Interviewer: The target is an HTH hxlR-type domain-containing protein from Actinomycetes: MSQDSGPTNLGGPRVCPIADALTVVGERWSLLVLRELDFGVHRFSDIQVNTGAPRETLALRLKRLEDAGLIERRQYSARPPRAEYHLTESGRDIAPVLAALRRWGERHVAPVG

The starting antibody Fv, numbered sequentially along each chain, is: VH: QVQLQESGPGLVAPSQSLSITCTVSGFSLTEYSVNWVRQPPGKGLEWLGMIWAGGNTNYNSALKSRLSISKDNSKSQVFLKMNSLHTDDTARYYCARDYSIGLDYWGQGTTLTVSS VL: DIVLTQSPASLSASVGETVTITCRASGNVRNWLAWYQQKQGKSPQLLVYYASYLEDGVPSRFSGSGSGTQYSLKINSLQPDDFGSYYCQHNYNYPATFGGGTKLEIK

Structure prediction before any mutation:
Amino acid sequence: MSQDSGPTNLGGPRVCPIADALTVVGERWSLLVLRELDFGVHRFSDIQVNTGAPRETLALRLKRLEDAGLIERRQYSARPPRAEYHLTESGRDIAPVLAALRRWGERHVAPVG
Amino acid sequence: QVQLQESGPGLVAPSQSLSITCTVSGFSLTEYSVNWVRQPPGKGLEWLGMIWAGGNTNYNSALKSRLSISKDNSKSQVFLKMNSLHTDDTARYYCARDYSIGLDYWGQGTTLTVSS
Amino acid sequence: DIVLTQSPASLSASVGETVTITCRASGNVRNWLAWYQQKQGKSPQLLVYYASYLEDGVPSRFSGSGSGTQYSLKINSLQPDDFGSYYCQHNYNYPATFGGGTKLEIK
């Protein structure tokens, strides 16, 4: 996967697949959107309520995830036009990462209650 | 402590209906899915169905006309209902927490015997 | 529906040996394959998920591998506590079927 490019010219930031992944999923709310889809929650308004993301920001995150091929938009009503969001096969492959993050959070971060 | 516990009738006559309750503690049904799995005596595991954290359901293709899974998030209970019981439905019935990638916690199971 | 075929159906091995159990899927499950251990009279326990990730608390002598339609569970240096039945399961799509199981007896 990662290329061996030899010595760097400038000693810049480390090149790694984690950094590459964060260009897609590292923005605020992006992983929580993926969590909701992994839970079987597919409608924009339900995703918004469950994540707490501002409406305009959620729309941008969904677009970015869709452009990256991690989610797809499916129309379920023509009158009025209504759509749902679903994980693609690529998007679903984030689930082990979400599981690890959940376990880390359970061990190291107290619930806000 | 994560726990799941199944509670059911034990013995039921053929053609009757089954209702089993899975009571969970240590986690929220709004954050985890729950699966139902059965095991006939001396046989392997058979997946019956699941209810997603978000509330949707999926069922075993061969059994889906007879199965219904529902839940009450506030009571931490998941329900399995099965109609038109046959002697072949004799098995131990488990509920198990779905960690999105696998079934990480299981109940001890409850035995159902379908007999005249 | 995707059918999982496990082999062997039963297996005897001595403490200290290494064994491999296989699971063949009738269609590509894209690593959405888990392994479970069930000791006599007990509930199943998750060992491996996503083909090769070891569940927390599982000894490192267990390992999963494979891709596509062919998956394996390897147990290095068998211990007496390892006897029992082993099941694979996919959740690539639904129904999320189990394999037929492999009974491991330790001598």

Designer: All structures and changes in binding here are predictions, not measurements.

Interviewer: What does VH Glu31→Ile do in the first round?

Designer: It gives a poorer predicted binder. In CDR-H1, the glutamate only grazes the target's Phe39 and Arg102, while isoleucine rests against Phe39. That looks like a reasonable hydrophobic pairing, so the contacts don't explain the decline.

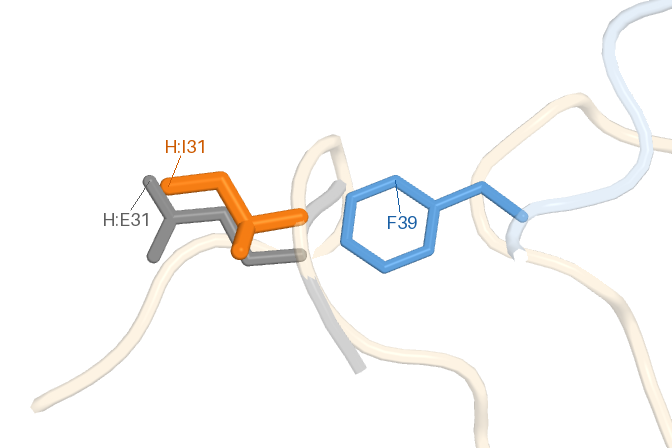
VH Glu31→Ile beside target Phe39, with the old side chain gray, the new one orange and target residues blue. Here and below, any dashes link polar atoms that lie close in one sampled model; the text counts only contacts that most of the models share.

Interviewer: And VL Arg30→Tyr, in CDR-L1?

Designer: Predicted binding is far weaker. The arginine forms salt bridges with target Glu89 and Asp93 and a hydrogen bond to the Glu89 backbone. Tyrosine yields no reliable pose, probably because this acidic patch needs a positive partner.

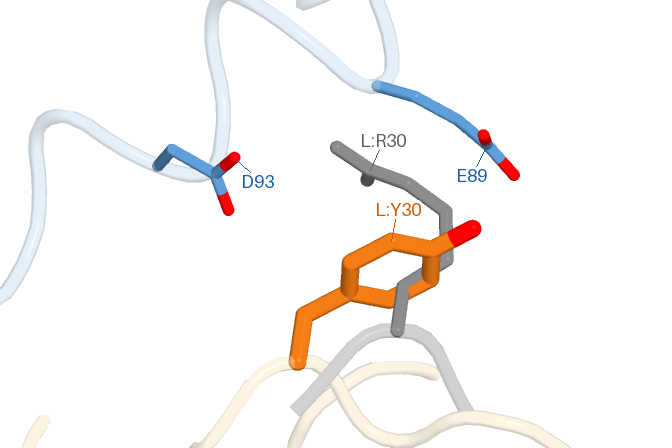
VL Arg30→Tyr with target Glu89 and Asp93.

Interviewer: What about VH Glu31→Trp together with VH Asn56→Asp?

Designer: That is a better predicted binder, and becomes the best design so far. Tryptophan only brushes target Phe39 and Asn50. In CDR-H2, aspartate gives up the asparagine's hydrogen bond to the target's Gly40 backbone and skims His42. Elsewhere, VL Tyr49 and VL Asp56 engage target Arg103, while VH Tyr32 loses its bond to target Glu106. Neither mutation can be credited alone.

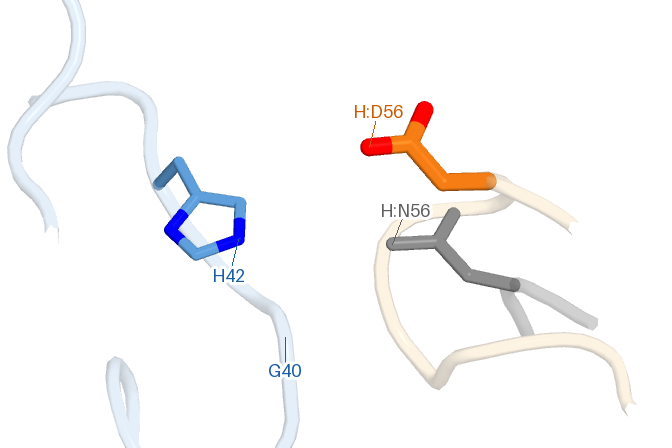
VH Asn56→Asp with target Gly40 and His42.

Interviewer: On that design, how do VH Ser33→Gln and VL Trp32→Phe fare?

Designer: The pair is predicted to bind more tightly, and both carry forward. Glutamine, in CDR-H1, loses the serine's hydrogen bond to the target's Phe39 backbone. Phenylalanine, in CDR-L1, lies against target Arg92 and Ala95 as tryptophan does.

The gain may be indirect. VH Trp31's backbone now bonds to target Arg102, VH Tyr32 regains target Glu106, and VH Tyr99 bonds to target Arg103, though it sheds some packing. A like-charge approach between VH Arg97 and target Arg102 also disappears.

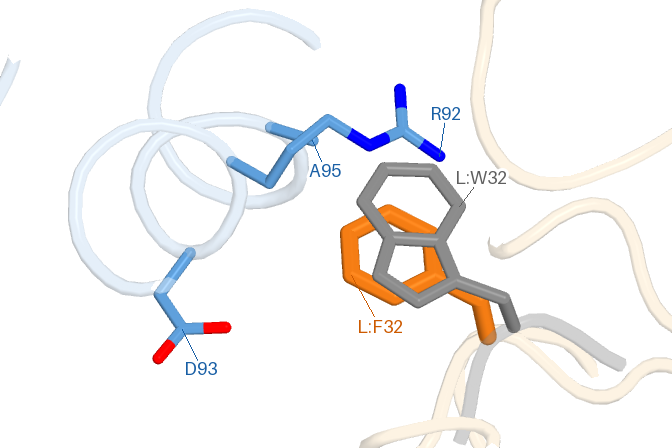
VL Trp32→Phe with target Arg92, Asp93 and Ala95.

Interviewer: What happens with VH Trp31→Ile?

Designer: Predicted binding weakens. Isoleucine again settles against target Phe39, but the backbone bond to target Arg102 goes, as does VH Asp104's salt bridge with target Arg103. Tryptophan may hold the loop in a position that better suits those arginines.

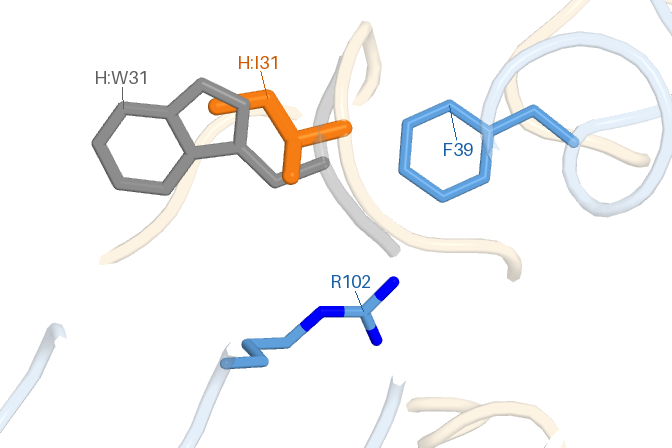
VH Trp31→Ile with target Phe39 and Arg102.

Interviewer: Next, VH Gly54→Leu with VL Tyr49→Phe?

Designer: This is a much poorer predicted binder. Gly54, in CDR-H2, makes a backbone-to-backbone hydrogen bond with target Phe39. Leucine trades it for contact with target Val41 and Asp46, and neighboring VH Ala53 leaves Phe39. At framework position VL 49, a faint contact with target Arg103 becomes packing against target Ala99. This round cannot separate the two effects.

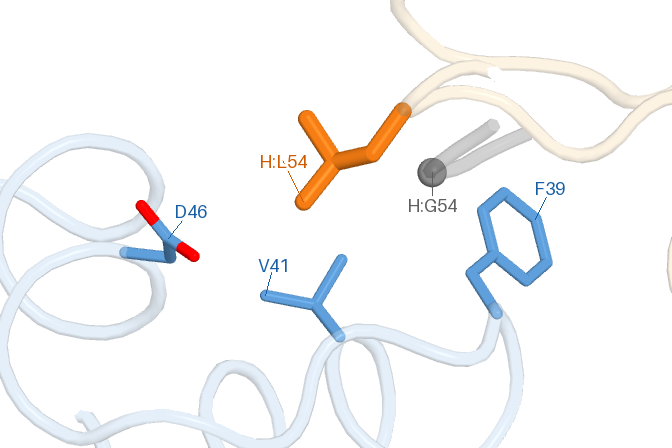
VH Gly54→Leu with target Phe39, Val41 and Asp46.

Interviewer: How about VL Tyr49→Trp and VL Tyr50→Pro?

Designer: They are predicted to bind far more weakly. Tyr49 has little contact to lose, but Tyr50, in CDR-L2, lies against target Pro96, and aromatic rings pair well with proline. With no dependable pose, I can only suspect the lost ring, a distorted loop or crowding by tryptophan.

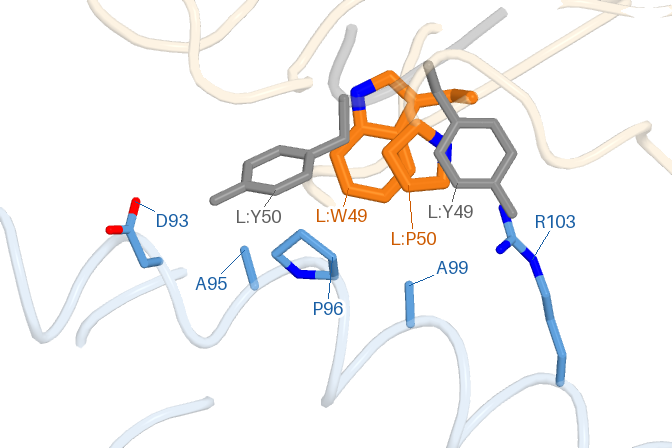
VL Tyr49→Trp and VL Tyr50→Pro with target Asp93, Ala95, Pro96, Ala99 and Arg103.

Interviewer: And VH Gly54→Ala with VH Tyr99→Ile?

Designer: The result is a poorer predicted binder. Alanine touches target Gly40 and Val41 but loses the backbone bond to Phe39. In CDR-H3, Tyr99 covers target Ala99 and Arg103 and hydrogen-bonds to the latter, whereas isoleucine scarcely reaches target Arg102. Either loss could matter.

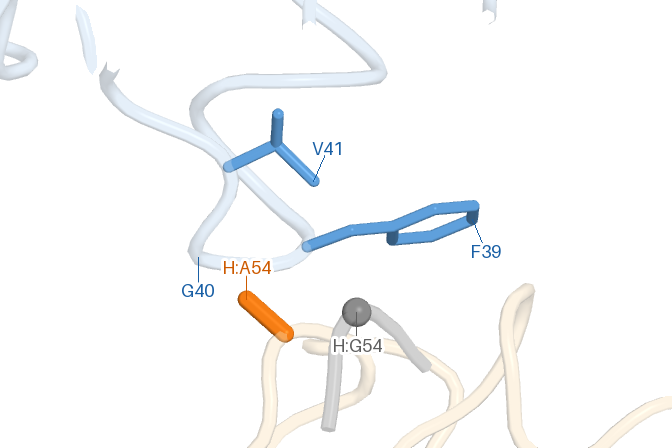
VH Gly54→Ala with target Phe39, Gly40 and Val41.

Interviewer: What comes of VH Tyr99→Ala with VL Phe32→Tyr?

Designer: Predicted binding falls sharply. The new VL tyrosine adds hydrogen bonds to target Arg92 and Asp93, though it leaves Ala95. Alanine gives up the ring's packing against target Ala99 and Arg103. The added bonds plausibly cannot repay that, although neither mutation is isolated.

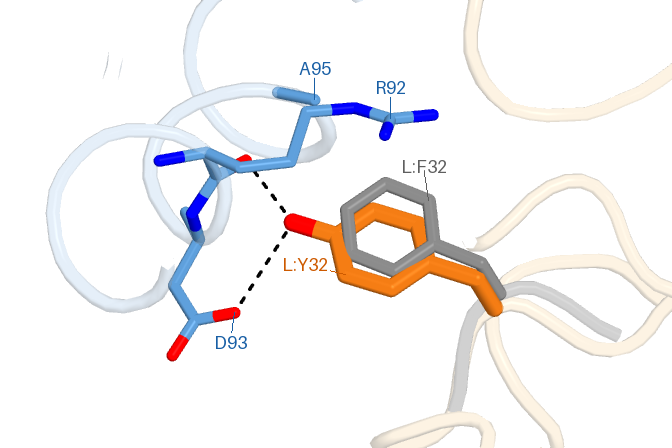
VL Phe32→Tyr with target Arg92, Asp93 and Ala95.

Interviewer: VH Gly54→Arg on its own?

Designer: That is a far poorer predicted binder. No trustworthy pose emerges to replace glycine's backbone pairing with target Phe39. Such a close approach may leave no room for a long side chain.

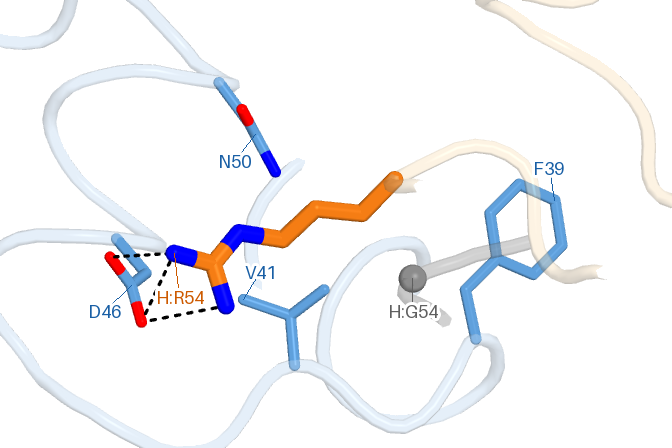
VH Gly54→Arg with target Phe39, Val41, Asp46 and Asn50.

Interviewer: What does VH Gln33→His change?

Designer: Predicted binding is about the same, so glutamine stays. It only skims target Asp38 and Phe39, while histidine bonds to the Asp38 backbone and leans on Phe39. Extra contacts need not bring a gain.

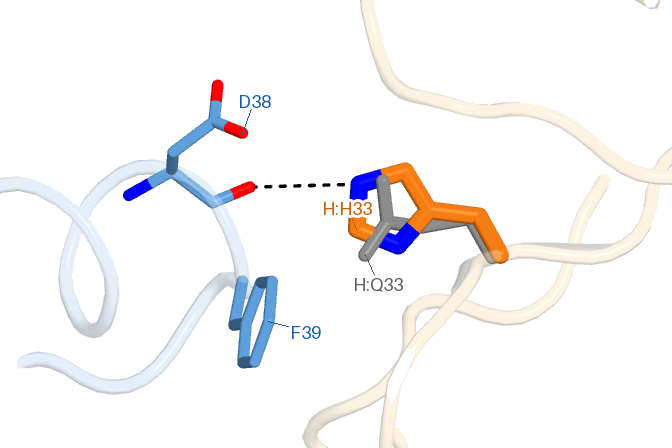
VH Gln33→His with target Asp38 and Phe39.

Interviewer: And VH Gly54→Leu without a second mutation?

Designer: It is predicted to bind much more weakly, so leucine alone suffices for a large drop. It again meets target Val41 and Asp46, while the backbone bond and VH Ala53's packing with target Phe39 vanish. VH Gln33 picks up Phe39 without rescuing the design. Alanine, leucine and arginine all fit the inference that a side chain here disrupts the backbone pairing.

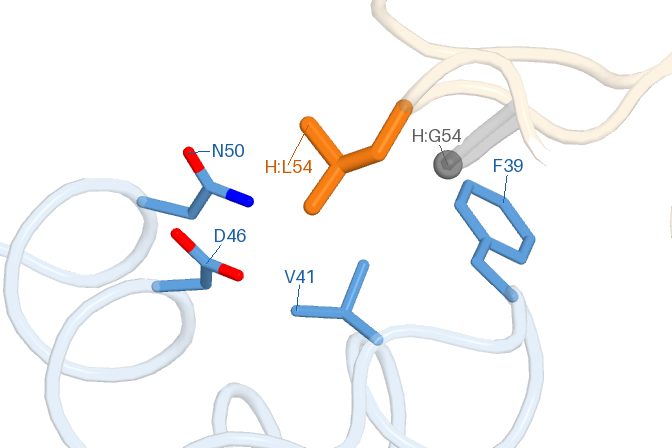
VH Gly54→Leu with target Phe39, Val41, Asp46 and Asn50.

Interviewer: How does VH Tyr99→Phe do?

Designer: It makes a better predicted binder and is now the best design so far. The ring still covers target Ala99 and Arg103, without the hydroxyl's hydrogen bond. Elsewhere, VL Tyr92's backbone bonds to target Arg92, and VH Ile101 leaves target Ala95. Given the isoleucine and alanine rounds, the ring seems to be what counts, and the hydroxyl may cost more to bury than its bond returns.

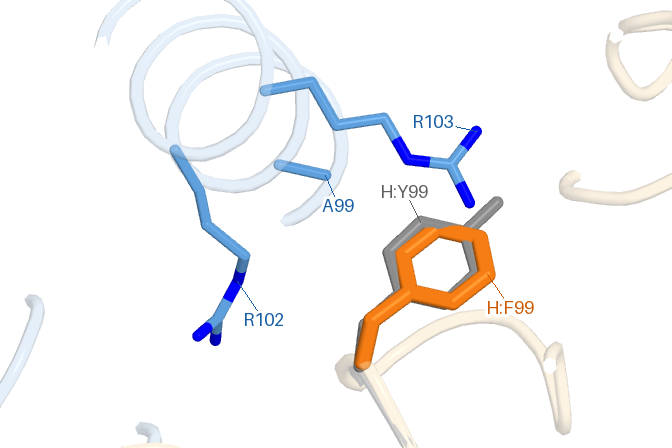
VH Tyr99→Phe with target Ala99, Arg102 and Arg103.

Interviewer: From there, VH Trp52→Leu with VH Asp104→Gln?

Designer: The pair is predicted to bind far more weakly. Trp52, in CDR-H2, spans target Asp38, Phe39 and Gly40, while leucine reaches only Phe39. In CDR-H3, neutral glutamine cannot keep the aspartate's salt bridge with target Arg103. Both losses may contribute.

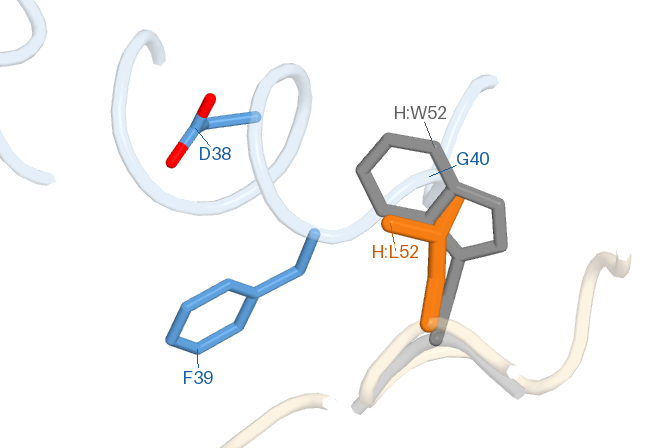
VH Trp52→Leu with target Asp38, Phe39 and Gly40.

Interviewer: What about VH Ser100→Lys and VL Tyr50→Ile?

Designer: They give a much poorer predicted binder, with no credible pose. The CDR-H3 serine hydrogen-bonds to target Asp38. Lysine would complement that charge, but may be too long or too near target Arg102. Isoleucine also removes the ring against target Pro96, so the cause is uncertain.

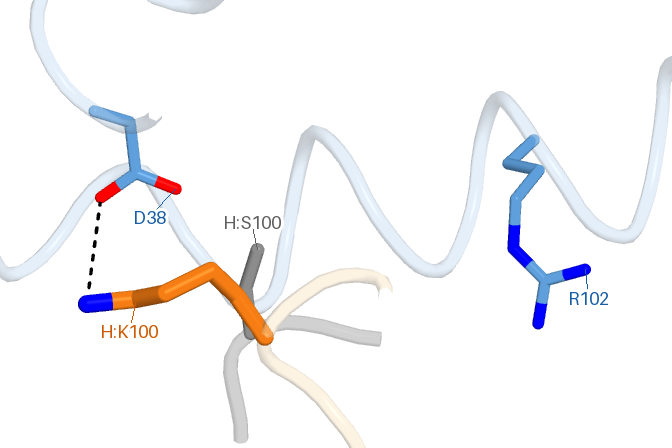
VH Ser100→Lys with target Asp38 and Arg102.

Interviewer: And VH Gln33→Trp with VL Asn91→Ala?

Designer: Predicted binding is much weaker. Tryptophan presses against target Asp38, while VH Trp52 loses target Asp38 and Gly40 and VH Ser100 loses its Asp38 bond, which suggests crowding. In CDR-L3, position 91 also loses its backbone bond to target Arg92, so the blame may be shared.

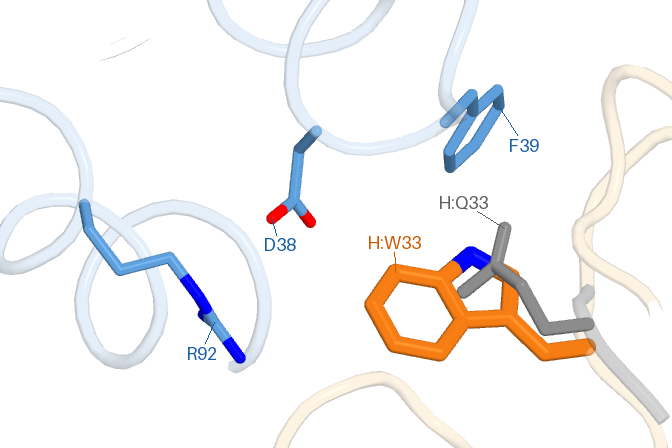
VH Gln33→Trp with target Asp38, Phe39 and Arg92.

Interviewer: What does VH Trp52→Val do alone?

Designer: It is a far poorer predicted binder. Like leucine, valine keeps target Phe39 but misses Asp38 and Gly40. Hydrophobicity alone appears insufficient without tryptophan's broad, flat face.

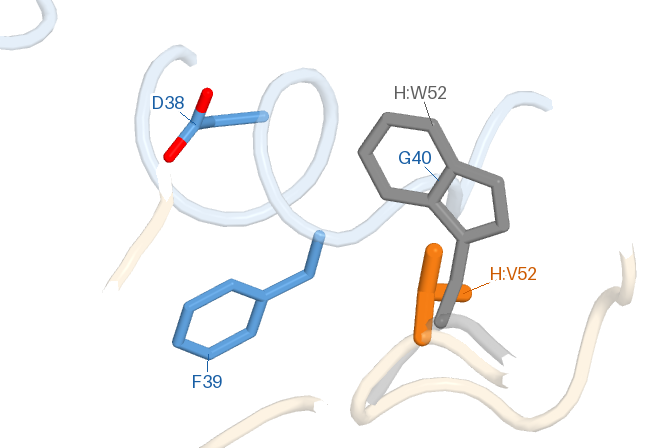
VH Trp52→Val with target Asp38, Phe39 and Gly40.

Interviewer: Which design is best overall?

Designer: The one combining VH Glu31→Trp, VH Ser33→Gln, VH Asn56→Asp, VH Tyr99→Phe and VL Trp32→Phe. It is predicted to bind far more tightly than the start, with a confidently modelled interface: VH: QVQLQESGPGLVAPSQSLSITCTVSGFSLTWYQVNWVRQPPGKGLEWLGMIWAGGDTNYNSALKSRLSISKDNSKSQVFLKMNSLHTDDTARYYCARDFSIGLDYWGQGTTLTVSS VL: DIVLTQSPASLSASVGETVTITCRASGNVRNFLAWYQQKQGKSPQLLVYYASYLEDGVPSRFSGSGSGTQYSLKINSLQPDDFGSYYCQHNYNYPATFGGGTKLEIK

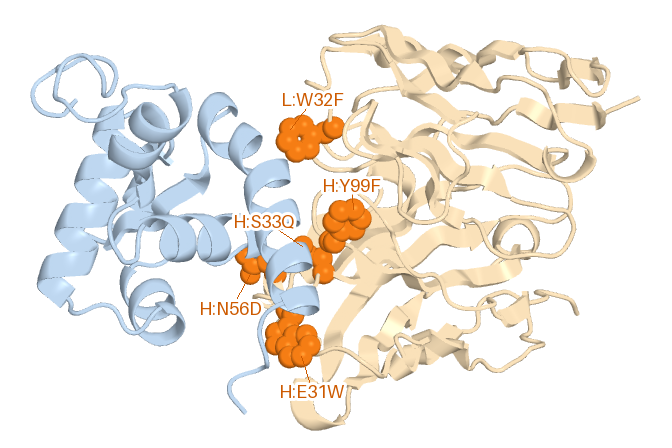
The final complex, with the target pale blue, the binder pale orange and side chains that differ from the start as orange spheres.

Interviewer: So what does this target want from a binder?

Designer: Around target Asp38, Phe39 and Gly40, the predictions favor a broad tryptophan at VH 52, glycine at VH 54 for backbone pairing, and a small hydrogen-bonding serine at VH 100.

Along the target's helical surface they favor aromatic rings: VH Phe99 on Ala99 and Arg103, VH Tyr32 on Arg102, VL Phe32 on Arg92 and Ala95, VL Tyr50 on Pro96, and VL Tyr92 on Glu89. At VH 31, tryptophan does better than isoleucine.

They also favor matched charges, with VL Arg30 facing target Glu89 and Asp93, VH Asp104 and VL Glu55 facing target Arg103, and VL Asp56 facing target Arg107.

The clearest things to avoid are a side chain at VH 54, a smaller residue at VH 52 and losing the charge at VL 30. Less certainly, since those mutations come in pairs, avoid crowding target Asp38, neutralizing VH Asp104, or removing the rings at VH 99 and VL 50.